The target was an Amphi-Trp domain-containing protein from Halobacteria.

Target sequence: MVEDRTTDGKRIAQLLSSEVSSREDSGLDGLEVVNADADVEPSADGELAYEIAFREDGDETTDGDDGDAVLAEVYVHDERVRVEFRERVDAAADAAEEVGLRVRPKAVRPPRTLVFVEDGAEVKRATDVFVAVL

Starting nanobody, numbered sequentially along the chain: QVQLVESGGALVQPGGSLRLSCAASGRTSGIFAMRWYRQAPGKEREWVAYIDILLKFTLYEDSVKGRFTISRDDARNTVYLQMNSLKPEDTAVYYCAALARYRYERVTYWGQGTQVTVSS

All structures and outcomes were computed predictions, and nothing was measured in a laboratory.

The first variant carried tryptophan in place of Thr58 in the nanobody's CDR2 and aspartate in place of Thr108 in CDR3. The backbone of Thr58 had hydrogen-bonded to target Arg11, and Thr108 to target Glu24. It was a pairing under which predicted binding worsened greatly, so the starting design remained the current lead. No reliable pose emerged. Aspartate may have been repelled by target Glu24, but its effect could not be separated from that of the bulky tryptophan.

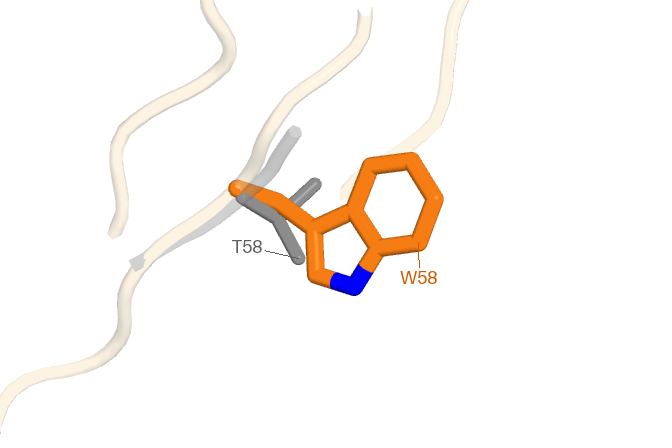
Tryptophan in place of Thr58, overlaid on the earlier pose, with the old side chain gray and the new orange; target residues, blue in close-ups, lie too far away to appear. Only one of the repeated predictions is pictured each time, with dashes for its possible hydrogen bonds; the description keeps to bonds found in a majority of the models.

Consider next asparagine in place of Arg103, a CDR3 residue that lay against target Glu60 and hydrogen-bonded through its backbone to target Arg55. The substitution worsened predicted binding, and the variant could not be placed with confidence. A long, positive side chain probably suited this acidic stretch of the target better than a short, neutral amide.

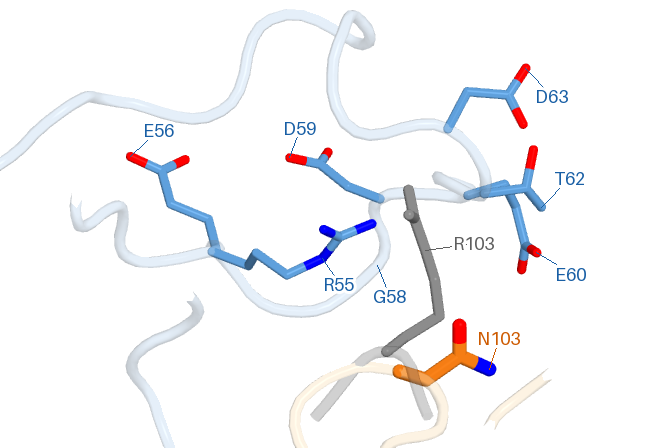
Asparagine in place of Arg103, with target Arg55, Asp59, Glu60 and their neighbours.

Glutamine in place of Arg35 in CDR1 was paired with leucine in place of Tyr102 in CDR3. Arg35 had grazed target Ser22, while the backbone of Tyr102 had hydrogen-bonded to target Arg55. The variant's predicted affinity was far lower than that of the current lead. Its position on the target was uncertain, and the modest earlier contacts did not reveal which substitution did the damage.

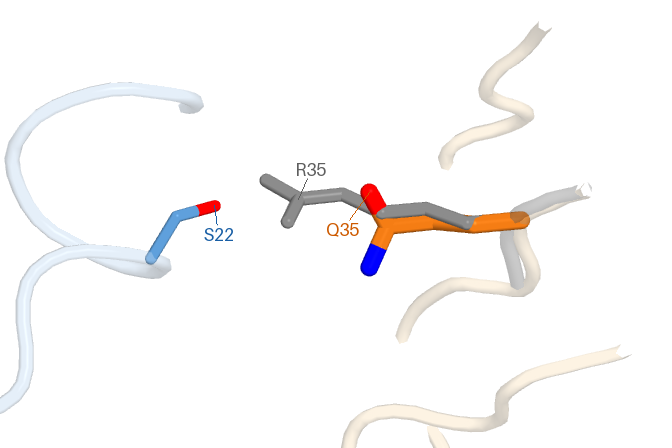
Glutamine in place of Arg35, overlaid on the earlier pose, with target Ser22.

Arginine in place of Glu105 reversed the charge of a CDR3 residue that had only brushed target Arg55. As far as predicted binding went, the substitution was highly beneficial, and the variant became the current lead. Arg105 made no lasting contact, although the neighbouring Tyr104 now rested against target Arg55. Since the target was rich in aspartate and glutamate, better overall charge complementarity was a plausible reason.

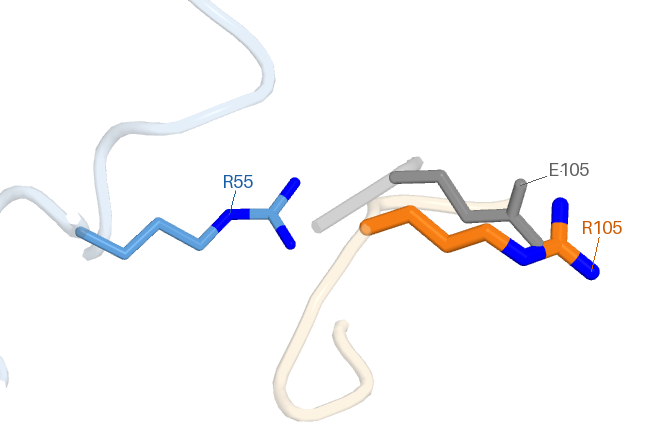
Arginine in place of Glu105, with target Arg55.

The next variant combined phenylalanine in place of Leu55 in CDR2 with glycine in place of Tyr104 in CDR3. Leu55 had nestled against target Ala36 and Tyr50, and Tyr104 against target Arg55. Following these substitutions, predicted binding was sharply reduced, and no dependable pose was found. The phenyl ring may have been too large for the leucine's site, though the simultaneous loss of the tyrosine left the cause open.

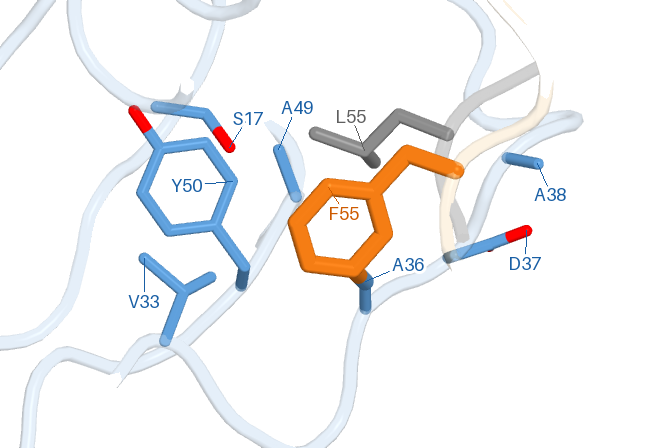
Phenylalanine in place of Leu55, with target Val33, Ala36, Tyr50 and nearby residues.

Phenylalanine in place of Leu55 was also tried with isoleucine in place of Leu54. In the current lead, both CDR2 leucines touched target Ala36, and Leu55 also reached target Tyr50. The computed change in binding was a large decrease, again without a trustworthy pose. Suspicion fell on the phenylalanine, which this variant shared with the previous one, although it had not been tested alone.

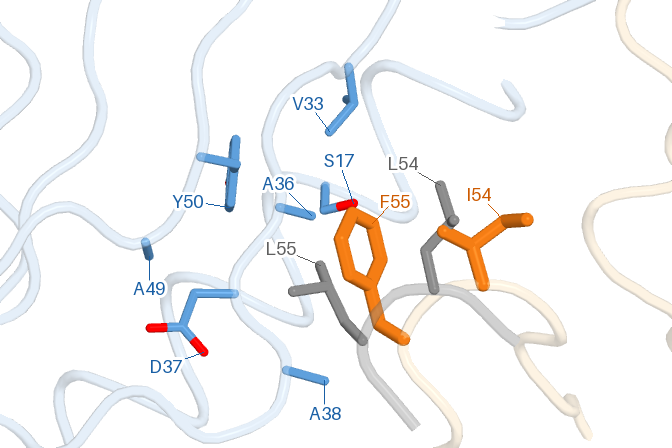
Phenylalanine in place of Leu55 and isoleucine in place of Leu54, with target residues including Val33, Ala36 and Tyr50.

Threonine in place of Leu54, on its own, altered the CDR2 side chain that had lain against target Ala36. It was a substitution that greatly worsened modelled binding. Thr54 made only glancing contact with target Ala36 and Ala38. Being smaller and carrying a hydroxyl group, threonine was probably a poor partner for this nonpolar patch.

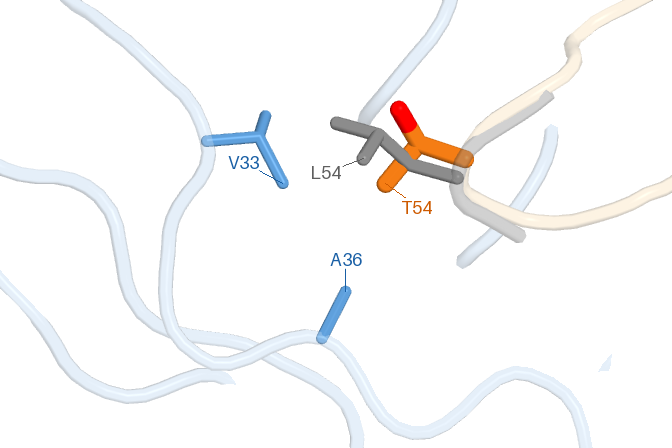
Threonine in place of Leu54, with target Val33 and Ala36.

Consider glutamate in place of Leu59 in CDR2, together with histidine in place of Arg101 in CDR3. Leu59 had leaned on Leu15 in a target helix; Arg101 had formed a salt bridge with target Glu32, lain against it and hydrogen-bonded to the backbone of target Asp29. The pair made predicted binding much worse and left the pose unresolved. Pressing a carboxylate against a leucine would be expected to cost hydration energy, but the histidine's share was unknown.

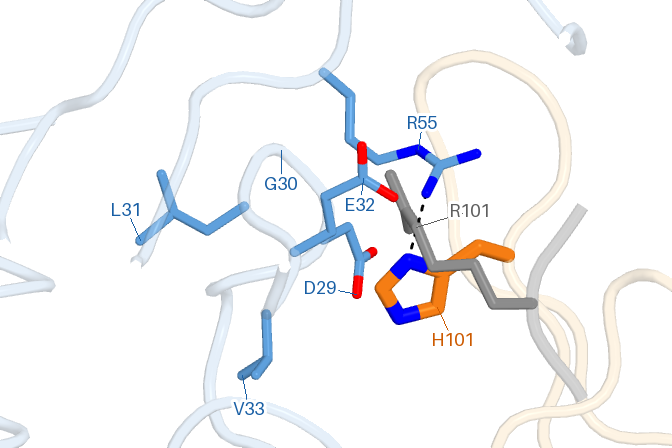
Histidine in place of Arg101, with target Asp29 through Val33 and Arg55.

Another variant changed CDR3 with tyrosine in place of Arg103 and histidine in place of Thr108. In the current lead, Arg103 formed a salt bridge with target Asp66, and Thr108 a hydrogen bond with target Glu24. Predicted affinity was lower for the variant. Tyr103 lay against target Arg55 and hydrogen-bonded to it, His108 touched target Glu24 without the hydrogen bond, and binder Arg106 lost its packing against target Asp29. The new contacts apparently did not repay those given up, though neither substitution could be singled out.

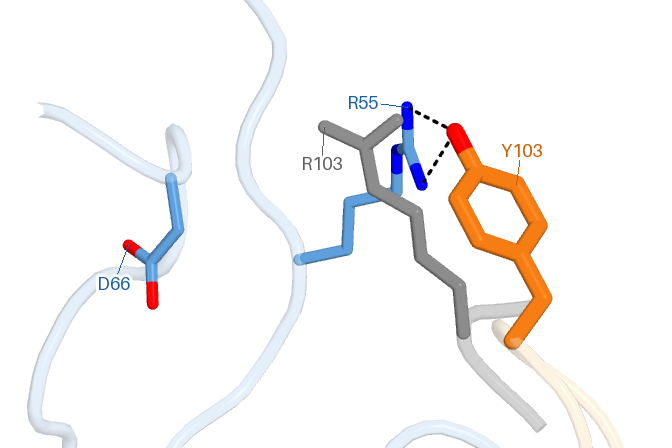
Tyrosine in place of Arg103, with target Arg55 and Asp66.

Glutamate in place of Phe57 removed a CDR2 ring that had lain across Gln14 and Ser18, one turn apart on a target helix. For predicted binding, this was severely detrimental, and no credible pose remained. A flexible, charged side chain probably could not cover the helix as the flat ring had, and it added negative charge against an already acidic target.

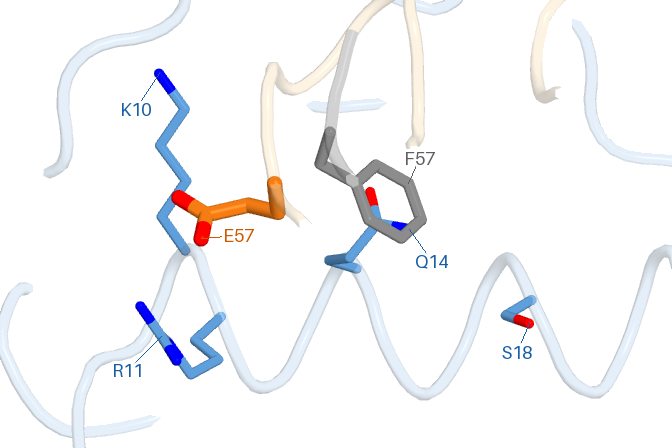
Glutamate in place of Phe57, with target Lys10, Arg11, Gln14 and Ser18.

In CDR1, leucine in place of Phe32 replaced a ring that had rested on target Ser21. Following this substitution, predicted binding was reduced. Leu32 found no consistent partner, suggesting that it lacked the ring's reach. CDR3 shifted as well: Arg101 traded its packing against target Glu32 for target Arg55, which lost its packing with binder Tyr104 and gained a hydrogen bond to the backbone of binder Arg103.

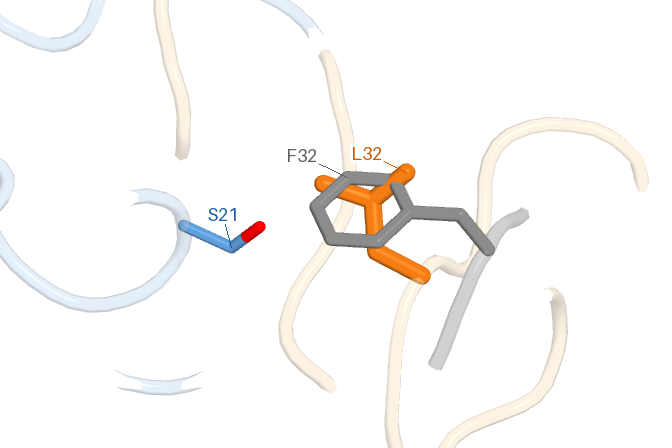
Leucine in place of Phe32, with target Ser21.

Phenylalanine in place of Ile53 enlarged a CDR2 residue that had no persistent contact with the target. The computed change in binding was an increase, and this variant, which retained Arg105, became the current lead. Phe53 made no stable contact either, so the interface did not explain the gain. The ring may have helped to support the loop bearing Leu54 and Leu55.

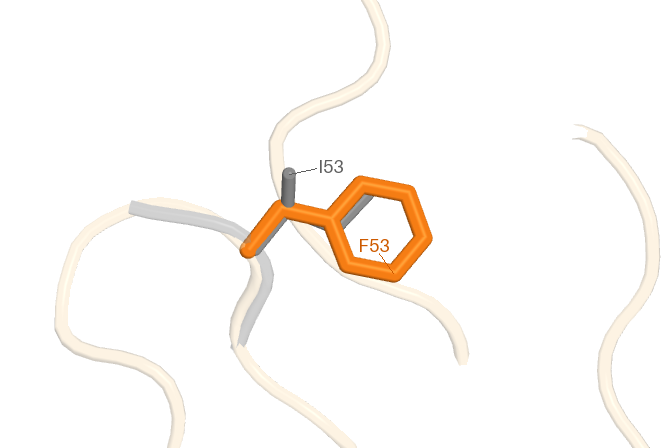
Phenylalanine in place of Ile53, with no target residue near enough to be drawn.

Aspartate in place of Ser29 put a charge on a CDR1 position that had not steadily engaged the target. It was a substitution under which predicted binding held about level, and it was not carried forward. The binder's new aspartate also stayed clear of the target, which probably explained why the negative charge was tolerated.

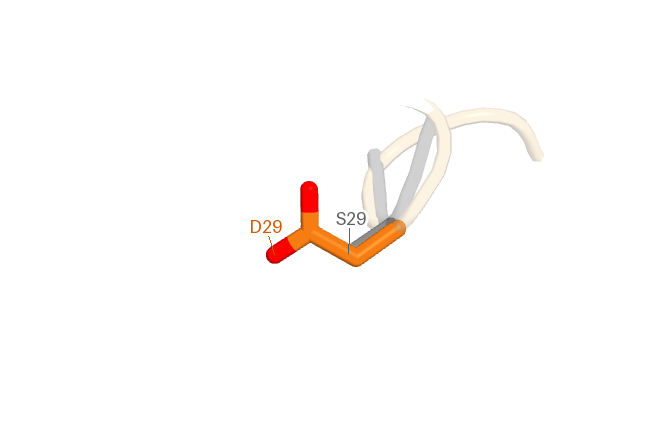
Aspartate in place of Ser29, with no target residue within drawing distance.

Consider then histidine in place of Arg101 combined with glycine in place of Tyr104. Arg101 had hydrogen-bonded to the backbone of target Asp29 and Leu31 and lain against Glu32; Tyr104 had touched target Arg55 and Asp68, hydrogen-bonding to the latter. The pair improved predicted binding, and both substitutions entered the current lead.

His101 kept the contacts with target Leu31 and Glu32, while Gly104 skimmed target Asp29 and Gly30. Binder Arg106 gained a backbone-to-backbone hydrogen bond with target Asp29 and gave up its bonds to the backbone of target Val20 and Leu28. The smaller residues may together have let CDR3 settle differently against this segment. Each had earlier appeared in a much poorer variant, which pointed toward their partners there, Glu59 and Phe55, although the surrounding sequence differed.

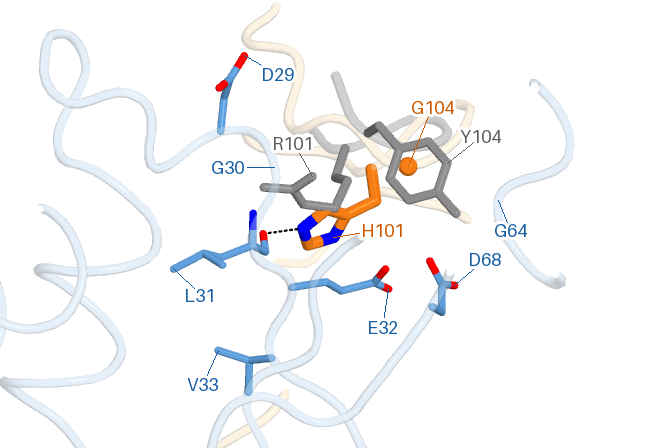
Histidine in place of Arg101 and glycine in place of Tyr104, with target Asp29 through Glu32, Gly64 and Asp68.

Leucine in place of Thr58 changed the CDR2 residue whose backbone hydrogen-bonded to target Arg11. The variant's predicted affinity was similar to that of the current lead, and threonine was retained. Leu58 made the same bond, presumably because a main-chain interaction asked little of the side chain.

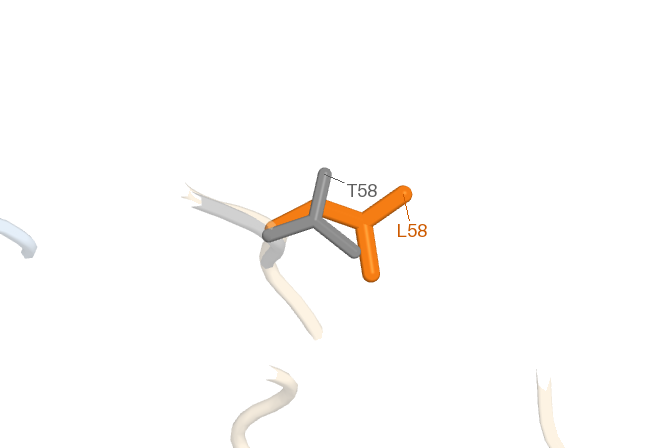
Leucine in place of Thr58, with no target residue close enough to be shown.

Isoleucine in place of Leu55 moved the branch point of the CDR2 side chain that sat against target Ala36 and Tyr50. As far as modelled binding went, the substitution was strongly detrimental. Ile55 still reached target Tyr50 but met Val33 instead of Ala36. Because the two isomers match in size and are both nonpolar, the site appeared to select for shape.

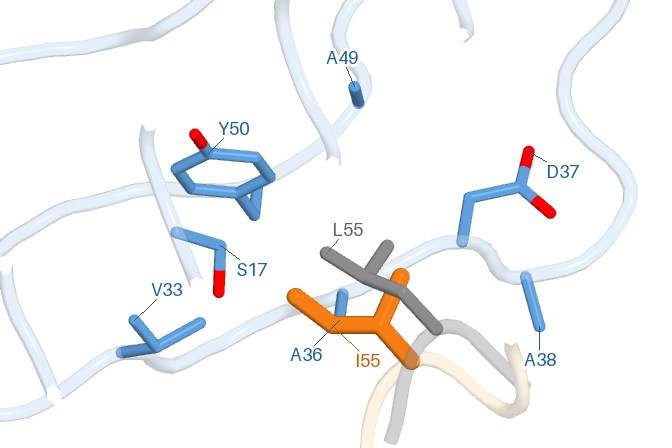
Isoleucine in place of Leu55, with target Val33, Ala36, Tyr50 and surrounding residues.

Isoleucine in place of Leu54 made the same exchange at the adjacent position, where the leucine now rested on target Val33. Following this substitution, predicted binding was essentially unaltered, and the current lead was kept. Ile54 only grazed target Ala36 and Ala38, much as threonine had. Their different outcomes suggested that nonpolar character mattered more here than exact fit, and cast further suspicion on Phe55 in the earlier pairing with Ile54.

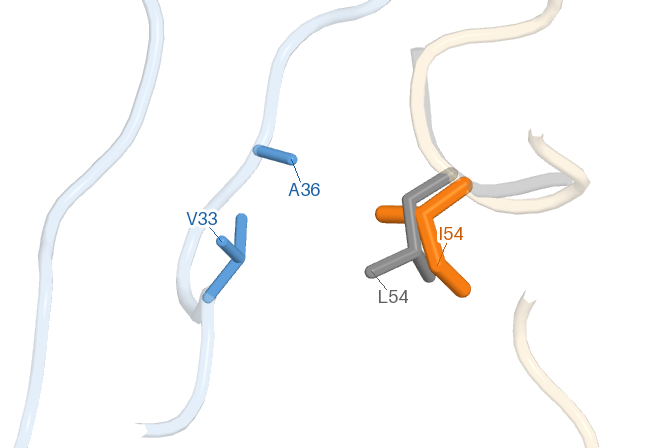
Isoleucine in place of Leu54, with target Val33 and Ala36.

The best design overall carried phenylalanine in place of Ile53, histidine in place of Arg101, glycine in place of Tyr104 and arginine in place of Glu105. It was predicted to bind far better than the starting nanobody, with a confidently modelled interface.

Final sequence: QVQLVESGGALVQPGGSLRLSCAASGRTSGIFAMRWYRQAPGKEREWVAYIDFLLKFTLYEDSVKGRFTISRDDARNTVYLQMNSLKPEDTAVYYCAALAHYRGRRVTYWGQGTQVTVSS

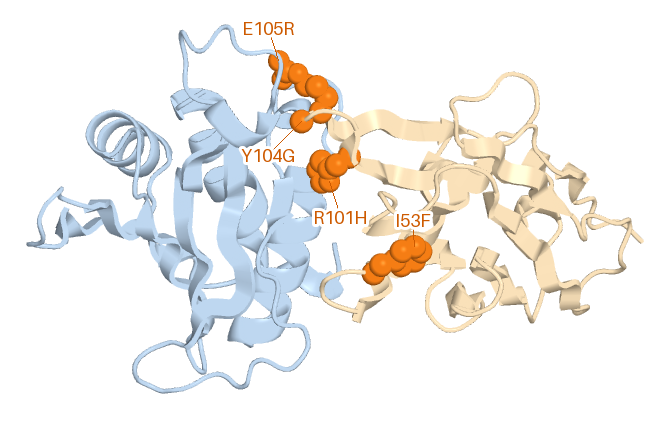
The final complex, with the target pale blue, the binder pale orange and the side chains that differ from the start as orange spheres.

The predictions favored a binder that presented a nonpolar CDR2 to this target. Position 55 was best served by leucine, fitted against target Ala36 and Tyr50, whereas position 54 accepted leucine or isoleucine. Aromatic rings were preferred at binder position 57, over target Gln14 and Ser18, and at position 32, over target Ser21; one at position 53 seemed to help indirectly. Binder Tyr50 and Leu59 also covered the helix, at target Ser18 and Leu15, while position 58 held target Arg11 through its backbone with either threonine or leucine.

In CDR3, the predictions favored positive charge and hydrogen bonds to the target's backbone. In the final model, binder Arg105 and Arg106 formed salt bridges with target Asp29 and Glu24, respectively, and framework Lys65 added another with target Glu3. Arginine was also preferred at binder position 103, yet histidine at 101 did well when paired with glycine at 104. The predictions argued against isoleucine and probably phenylalanine at position 55, a small polar residue at 54, and an acidic residue at 57 or 105; the case against acids at 59 and 108 rested only on paired substitutions.